# Mutating an antibody Fv against the chaperone SecB

The target is the protein-export chaperone SecB from Bacteroidia: MVEKQLKFEHPFRIYEIKTNSFSVKDLKSEEAESFSAKDLTFKTRPSFGFDEELRVIKVSLNISYSYKEEDYLRIDVDTIFEIAEVENLPLQDKNLLATLLGIAFSTTRGIILTLTVGNFMNKFYLPIINPSEIIEDSFK

The starting binder is an antibody Fv: VH: QVQLQQSGAELARPGASVKLSCKASGYDFDNGFMQWLKQRPGQGLEWIGAILLRGGNAKFTQKFKDKATLTADKSSTTAYMQLSSLASEDSAVYYCARQFGITDPHMYWGQGTTLTVSS VL: QAVVTQESALTTSPGETVTLTCRSSTGGEVASNDANWVQEKPDHLFTGLIGGTSNKFPGVPARFSGSLIGDKAALIITGAQTEDEAIYFCALYINFQYVFGGGTKLTVL

The two are predicted to dock like this:
Amino acid sequence: MVEKQLKFEHPFRIYEIKTNSFSVKDLKSEEAESFSAKDLTFKTRPSFGFDEELRVIKVSLNISYSYKEEDYLRIDVDTIFEIAEVENLPLQDKNLLATLLGIAFSTTRGIILTLTVGNFMNKFYLPIINPSEIIEDSFK
Amino acid sequence: QVQLQQSGAELARPGASVKLSCKASGYDFDNGFMQWLKQRPGQGLEWIGAILLRGGNAKFTQKFKDKATLTADKSSTTAYMQLSSLASEDSAVYYCARQFGITDPHMYWGQGTTLTVSS
Amino acid sequence: QAVVTQESALTTSPGETVTLTCRSSTGGEVASNDANWVQEKPDHLFTGLIGGTSNKFPGVPARFSGSLIGDKAALIITGAQTEDEAIYFCALYINFQYVFGGGTKLTVL
């Protein structure tokens, strides 16, 4: 099997990952017995910051798990990428941003699973997303 | 522990340039910032700028963008600040300070280098 | 451009609790950003005390603490000692750069 190398127009690397905050509620016995997964929703509001001088992009993910309009889990994670020297402003490179968002989202899914060990919410996973769609919507 | 050794006192003439050094020991030189600060006698601290030690990119306050240049040499674990077009207001003590995470604001300070600019 | 403001001087006595404050000119920035406290002792000896508004550095005496009080950051010295006589700088970490206050000279008599 030949190893495949992925090439990106704007090479990058993870510089730092930080969980800024995390909270999760316990479900009471009564609520757990009547729990319906179809009433569980996942909310995310990604944001991007670029520091031109330092050449870093910060992907900030604010995520919550909501059940019947009440948040049971909240997390705030920053994933910071160092971006190689490029001619164009990185925040205009939709392919780069989609890649970075995908990495940050998958990283945050793993962090949530680790932090929720022993909690009822550990059974539920952040959905697989289409980062390109999210990035396209952000440019509108 | 973090130890930063800054270069010795400098005496310079107006219009000249000087290169100050900050040697790190006991730590990985690959992550975070080296910060640079200025303190004139009887005055507070002024942030000059910082350099990402891995990539070499640097950020400055507007006041220092045309005054200071920051570099780092991984092989010698030494960061440098060059000050150009020296004037009397550049006479000060200059500090380097190590920050290991760019989201972690903890700083570990060097001992300072005194620069005197006189005619 | 944010300006960080501190008391210019405070006086206390051994055993008393003293609170140093730090605020920004544009409001809300202290609450939104990490505040840091640095001690300067004679002969330009700088020692970090507090980062992230309330996180004490290893080796910092227990009498030092940091908190957020309204839109001000506070350095609290509970039971001040004579060796705490120093200049204390507040710095806000905003957009990967530091903004320093003018420093507070603490006298312990």
């Amino acid at each position: 099997m030949v190893e495949k190398q992925l090439k990106f127009e704007h090479p990058f690397r993870i510089y730092e990952i930080k969980t800024n905050s995390f909270s999760v509620k316990d479900l009471k016995s009564e609520e757990a017995e009547s729990f319906s997964a179809k009433d569980l929703t996942f909310k995310t509001r990604p944001s991007f910051g670029f520091d031109e001088e330092l050449r870093v992009i910060k992907v900030s993910l604010n995520i919550s798990y909501s059940y019947k309009e009440e948040d049971y889990l909240r997390i705030d994670v920053d994933t910071i990428f160092e971006i190689a020297e490029v001619e164009n402003l990185p925040l205009q490179d939709k392919n780069l941003l989609a890649t970075l968002l995908g990495i940050a989202f998958s990283t945050t899914r793993g962090i949530i699973l680790t932090l929720t060990v022993g909690n009822f919410m550990n059974k539920f996973y952040l959905p697989i997303i289409n980062p390109s769609e999210i990035i396209e919507d952000s440019f509108k | 522990q973090v130890q930063l050794q800054q270069s010795g006192a400098e005496l310079a003439r107006p219009g000249a340039s000087v290169k100050l050094s900050c040697k790190a020991s006991g730590y990985d030189f690959d992550n975070g910032f080296m910060q640079w600060l200025k303190q004139r006698p009887g005055q507070g601290l002024e942030w000059i700028g910082a350099i990402l030690l891995r990539g070499g990119n640097a950020k400055f306050t507007q006041k220092f963008k045309d005054k200071a240049t920051l570099t780092a040499d991984k092989s010698s674990t030494t960061a440098y600040m060059q000050l150009s077009s020296l004037a009397s207001e550049d006479s000060a003590v200059y500090y380097c300070a190590r920050q290991f995470g760019i989201t972690d604001p903890h700083m570990y300070w060097g001992q300072g280098t005194t620069l005197t600019v006189s005619s | 451009q944010a300006v960080v403001t501190q008391e210019s001087a405070l006086t206390t006595s051994p055993g008393e609790t003293v609170t140093l404050t730090c605020r920004s000119s544009t409001g809300g920035e202290v609450a939104s950003n990490d505040a840091n406290w640095v001690q300067e002792k004679p002969d330009h000896l700088f020692t970090g005390l507090i980062g992230g508004t309330s996180n004490k550095f290893p080796g910092v005496p227990a009498r030092f603490s940091g908190s957020l009080i309204g839109d001000k950051a506070a350095l609290i010295i509970t039971g001040a000692q004579t060796e705490d006589e120093a200049i204390y700088f507040c710095a806000l970490y905003i957009n990967f750069q530091y903004v320093f206050g003018g420093g507070t000279k603490l006298t312990v008599l």

Numbering runs sequentially along each chain. All structures, and all judgments of whether binding rises, falls or holds, are computed rather than measured.

The site lies mostly on strands. It combines the target's hydrophobic Y15, L54, V56 and I80 with charged residues including R13, E16, K18, D51 and E82. The heavy chain's three CDR loops face it, along with the light chain's CDR-L3. Each trial is compared with the parent sequence, the best design so far.

## Trial 1: heavy-chain F33L and L53I

Carrying F33L in CDR-H1 and L53I in CDR-H2, the binder forms a predicted interaction that roughly matches the parent sequence's. The smaller residue at 33 gives up packing against target L54 and only grazes target Y15, while position 53 loses its faint touch on Y15. Heavy-chain K59 gains a salt bridge to target E53, which may compensate. Neither mutation is kept.

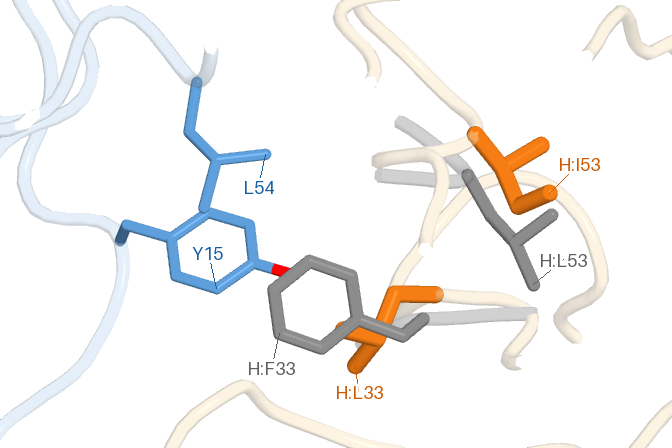
Heavy-chain F33L and L53I near target Y15 and L54, with old side chains gray, new ones orange and target residues blue. The close-ups each come from a single predicted structure, whose polar contacts are dashed; the text counts only contacts that most of the models share.

## Trial 2: heavy-chain L52Y

L52Y leaves the Fv a much weaker binder in the prediction. The CDR-H2 leucine nestles against target Y15 and L54, whereas the tyrosine variant cannot be placed reliably. A rigid ring is probably too bulky here, and leucine stays.

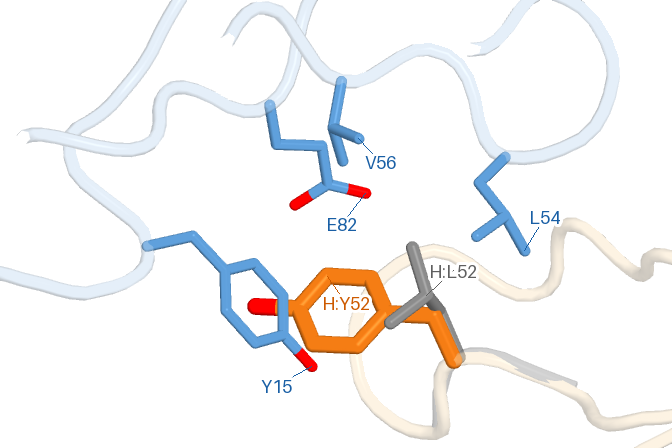
Heavy-chain L52Y laid onto the earlier pose, with target Y15, L54, V56 and E82.

## Trial 3: heavy-chain L52I and G101D

What L52I and G101D do to predicted binding is weaken it sharply. No dependable pose emerges. Isoleucine branches closer to the backbone and may fit poorly against target Y15 and L54, while aspartate brings a negative charge to a CDR-H3 position that skims target E16. Either could be responsible, and both are dropped.

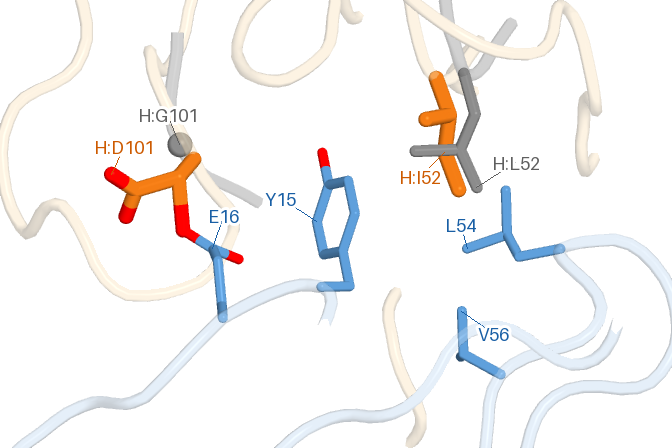
Heavy-chain L52I and G101D, with target Y15, E16, L54 and V56.

## Trial 4: heavy-chain I102N

Carrying I102N, the binder is predicted to interact far more weakly than the parent sequence. The CDR-H3 isoleucine rests against target Y15, E16 and I80 and makes a backbone hydrogen bond to E16. With asparagine, the binding mode becomes uncertain, suggesting that this patch needs a nonpolar side chain. The mutation is discarded.

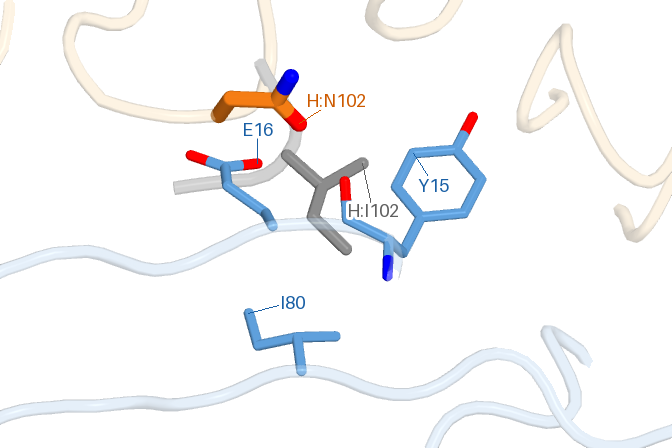
Heavy-chain I102N laid onto the earlier pose, with target Y15, E16 and I80.

## Trial 5: heavy-chain N57V

N57V leaves the Fv a weaker predicted binder. In CDR-H2, the asparagine hydrogen-bonds to the backbone of target L54 and lies against L54 and R55. Valine's side chain cannot make that bond, which may be why the variant has no settled pose. Asparagine remains.

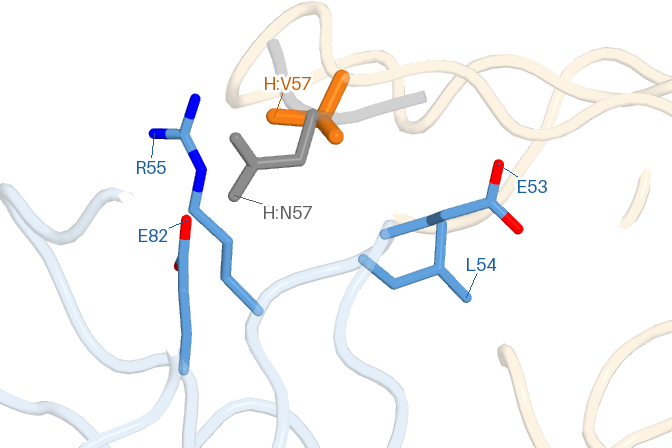
Heavy-chain N57V, with target E53, L54, R55 and E82.

## Trial 6: heavy-chain D30T and I102K

The computed effect of D30T and I102K is to weaken binding greatly. D30 in CDR-H1 only brushes target Y15, whereas lysine at 102 would put a charge against target Y15 and I80. Lysine is the likelier cause, but the pair is tested together and yields no trustworthy pose. Both are set aside.

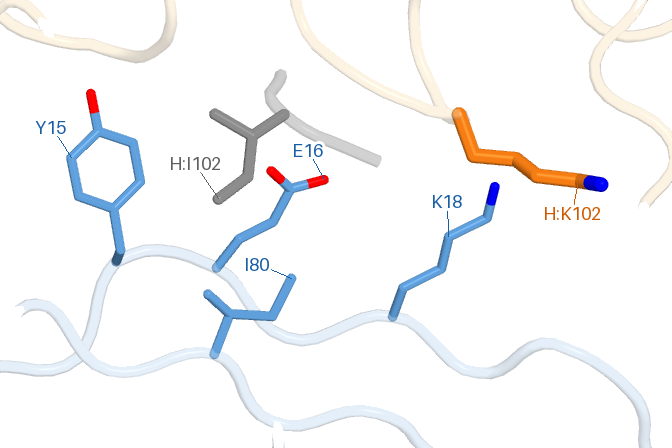
Heavy-chain I102K laid onto the earlier pose, with target Y15, E16, K18 and I80.

## Trial 7: heavy-chain N31S and I102L

Carrying N31S and I102L, the binder forms a stronger predicted interaction than the parent sequence. Position 31 in CDR-H1 goes from grazing target Y15 to making a backbone hydrogen bond with it. Leucine at 102 keeps the packing on target Y15 and I80 and the backbone bond to E16, but now leans on V56 instead of E16. That more hydrophobic setting plausibly suits it, although the credit cannot be divided. Both mutations enter the parent sequence.

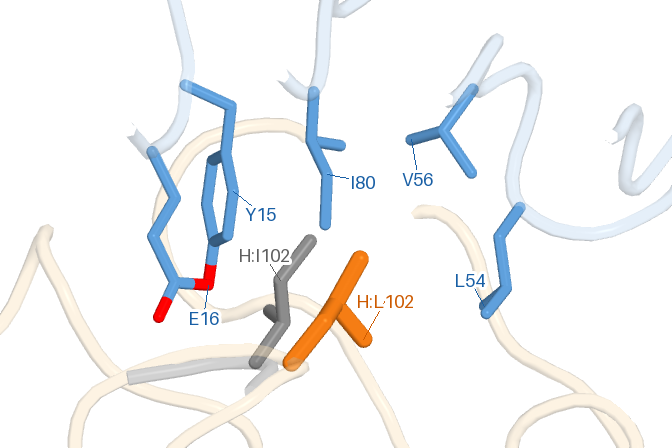
Heavy-chain I102L, with target Y15, E16, L54, V56 and I80.

## Trial 8: light-chain F96Y

F96Y makes the Fv a stronger binder by prediction. Both rings at this CDR-L3 position sit against target D51, L54 and V56. The added hydroxyl may suit the polar edge of the patch, but no new hydrogen bond appears, so the contacts do not explain the gain. Tyrosine is carried forward.

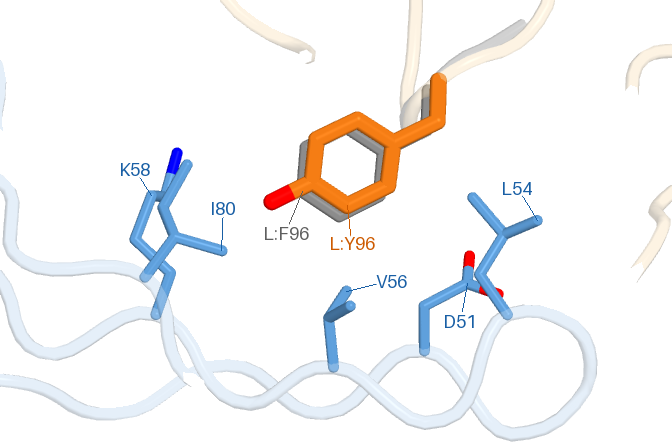
Light-chain F96Y, with target D51, L54, V56, K58 and I80.

## Trial 9: heavy-chain G55N and light-chain N55D

What heavy-chain G55N and light-chain N55D do to modelled binding is weaken it severely. In CDR-H2, the glycine hardly reaches target E82, while asparagine lies against it and forms a hydrogen bond. The CDR-L2 position has no lasting target contact before or after. These contacts leave the loss unexplained, and the parent sequence stands.

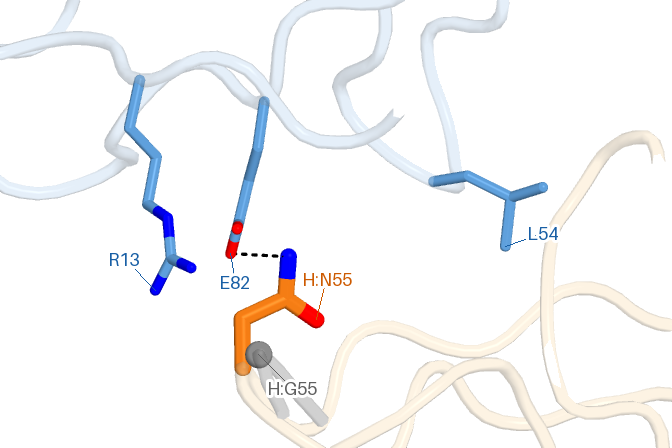
Heavy-chain G55N, with target R13, L54 and E82.

## Trial 10: heavy-chain G32S and P105L

Carrying G32S and P105L, the binder is expected to hold the target much more weakly than the parent sequence does. G32 in CDR-H1 now only skims target Y15, and P105 in CDR-H3 makes no consistent contact. The variant has no clear placement. Glycine permits unusual backbone angles and proline restricts them, so either replacement could reshape a loop. Neither is retained.

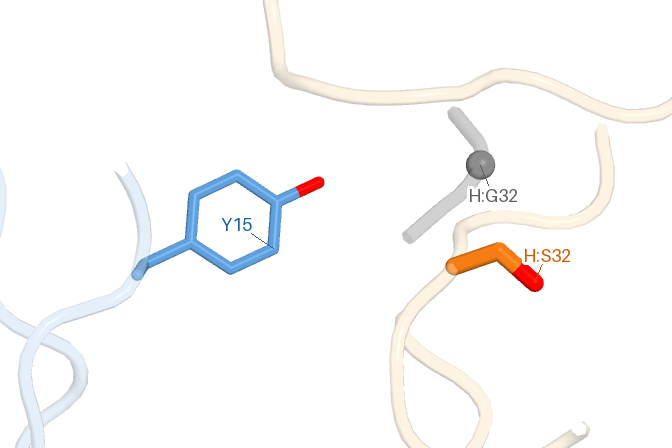
Heavy-chain G32S beside target Y15.

## Trial 11: heavy-chain G55N and F100E

G55N and F100E leave the Fv a stronger predicted binder. Asparagine again meets target E82 with packing and a hydrogen bond. Position 100 in CDR-H3 loses its slight contact with target E16, and heavy-chain N57 comes away from target R55. Both mutations join the parent sequence.

Trial 9 has the same bond to E82 and the opposite outcome. The difference presumably lies with the accompanying mutations, and G55N is never tested alone.

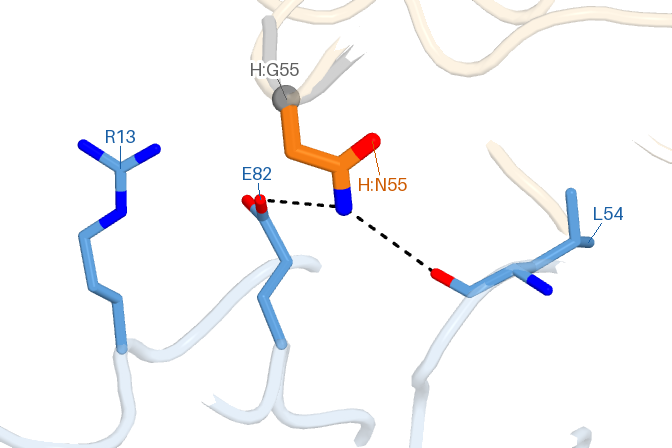
Heavy-chain G55N, with target R13, L54 and E82.

## Trial 12: heavy-chain S31M and L102H

The predicted effect of S31M and L102H is a steep fall in binding. No convincing pose is found. Methionine adds bulk where the serine's backbone bonds to target Y15, and histidine brings a polar ring to target Y15, V56 and I80. The loss fits a nonpolar preference at 102, though methionine may contribute. Both are rejected.

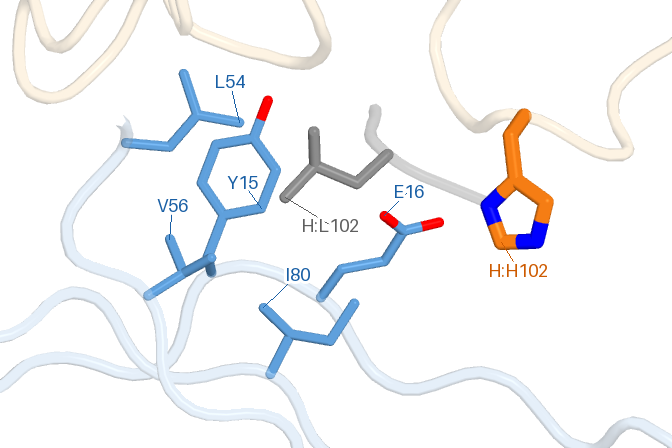
Heavy-chain L102H laid onto the earlier pose, with target Y15, E16, L54, V56 and I80.

## Trial 13: heavy-chain N57D

Carrying N57D, the binder forms a far weaker computed interaction than the parent sequence, and its position is unresolved. Aspartate resembles asparagine in shape but lacks the amide that can donate a hydrogen bond to the backbone of target L54. Valine lacks it too, so both results point to a need for a donor. Repulsion from target E53 or E85 could add to the penalty. Asparagine is retained.

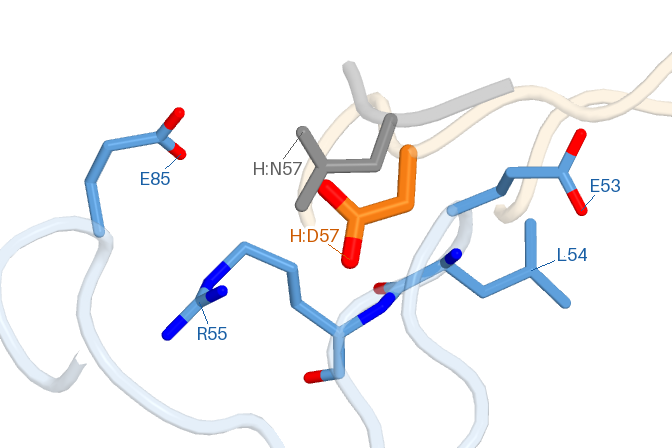
Heavy-chain N57D laid onto the earlier pose, with target E53, L54, R55 and E85.

## Trial 14: heavy-chain L52M

L52M leaves the Fv about as good a binder in the prediction. Methionine keeps leucine's contacts with target Y15 and L54 and also reaches V56, while heavy-chain R54 loses a hydrogen bond to the backbone of target I14. These changes may cancel. A flexible nonpolar chain seems to fit where tyrosine does not, but the parent sequence keeps leucine.

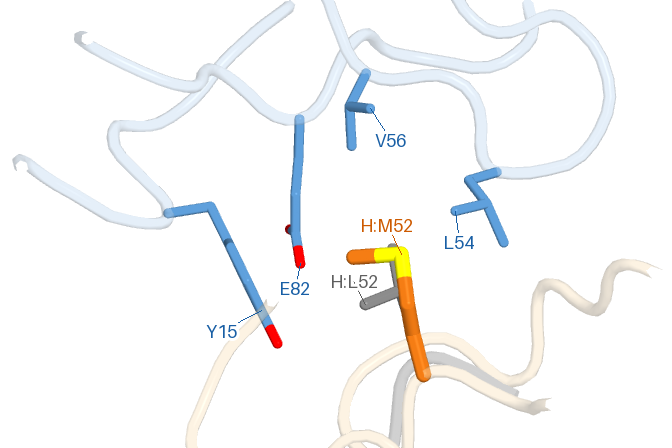
Heavy-chain L52M, with target Y15, L54, V56 and E82.

## Trial 15: heavy-chain L102P and light-chain Y96W

What L102P and Y96W do to predicted binding is weaken it. Tryptophan keeps tyrosine's contacts and extends to target K58 and I80. Proline touches target Y15 and E16 but loses V56, I80 and the backbone bond to E16, and it has no backbone NH to donate.

Backbone bonding to target Y15 shifts from heavy-chain S31 to G32, L53 and R54, and heavy-chain N55 stops packing against target E82. The losses at 102 may outweigh the added contacts, though neither mutation is isolated. Both are dropped.

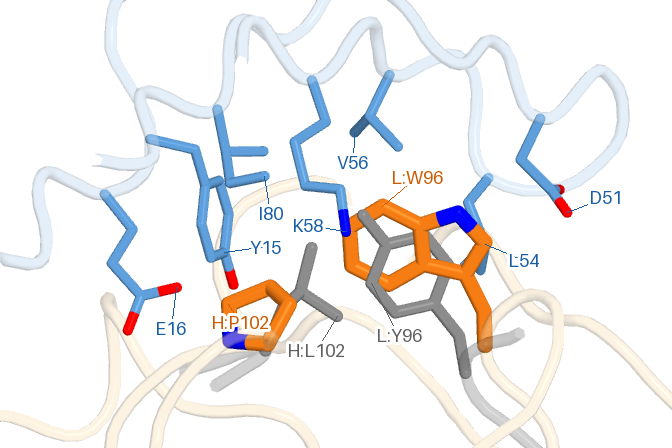
Light-chain Y96W and heavy-chain L102P, with target Y15, E16, D51, L54, V56, K58 and I80.

## The resulting design

The best design comes from trial 11 and carries heavy-chain N31S, G55N, F100E and I102L with light-chain F96Y. It is predicted to bind far better than the start, with moderate confidence in the modelled interface.

Its sequence is: VH: QVQLQQSGAELARPGASVKLSCKASGYDFDSGFMQWLKQRPGQGLEWIGAILLRNGNAKFTQKFKDKATLTADKSSTTAYMQLSSLASEDSAVYYCARQEGLTDPHMYWGQGTTLTVSS VL: QAVVTQESALTTSPGETVTLTCRSSTGGEVASNDANWVQEKPDHLFTGLIGGTSNKFPGVPARFSGSLIGDKAALIITGAQTEDEAIYFCALYINYQYVFGGGTKLTVL

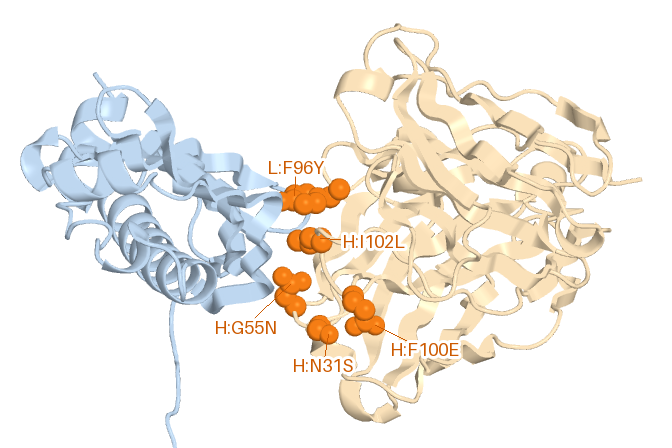
The final complex, with the target pale blue, the binder pale orange and side chains that differ from the start as orange spheres.

## What this target wants from a binder

The predictions favor covering target Y15, L54, V56 and I80 with well-fitted hydrophobic side chains: leucine at heavy-chain 102, leucine or methionine at heavy-chain 52, and tyrosine over phenylalanine at light-chain 96.

Around that core, they favor asparagine at heavy-chain 57, bonded to the backbone of target L54. The best design also has hydrogen bonds from heavy-chain S31 to target Y15, from L102 and T103 to target E16, and from N55 to target E82. Heavy-chain R54 and K59 form salt bridges with target E82 and D51, respectively, although these are not tested individually.

In the heavy chain, the predictions disfavor tyrosine at 52, valine or aspartate at 57, and asparagine at 102. Paired mutations also argue, less directly, against lysine, histidine or proline at 102 and against replacing G32 and P105 together. Extra contacts alone do not guarantee better predicted binding.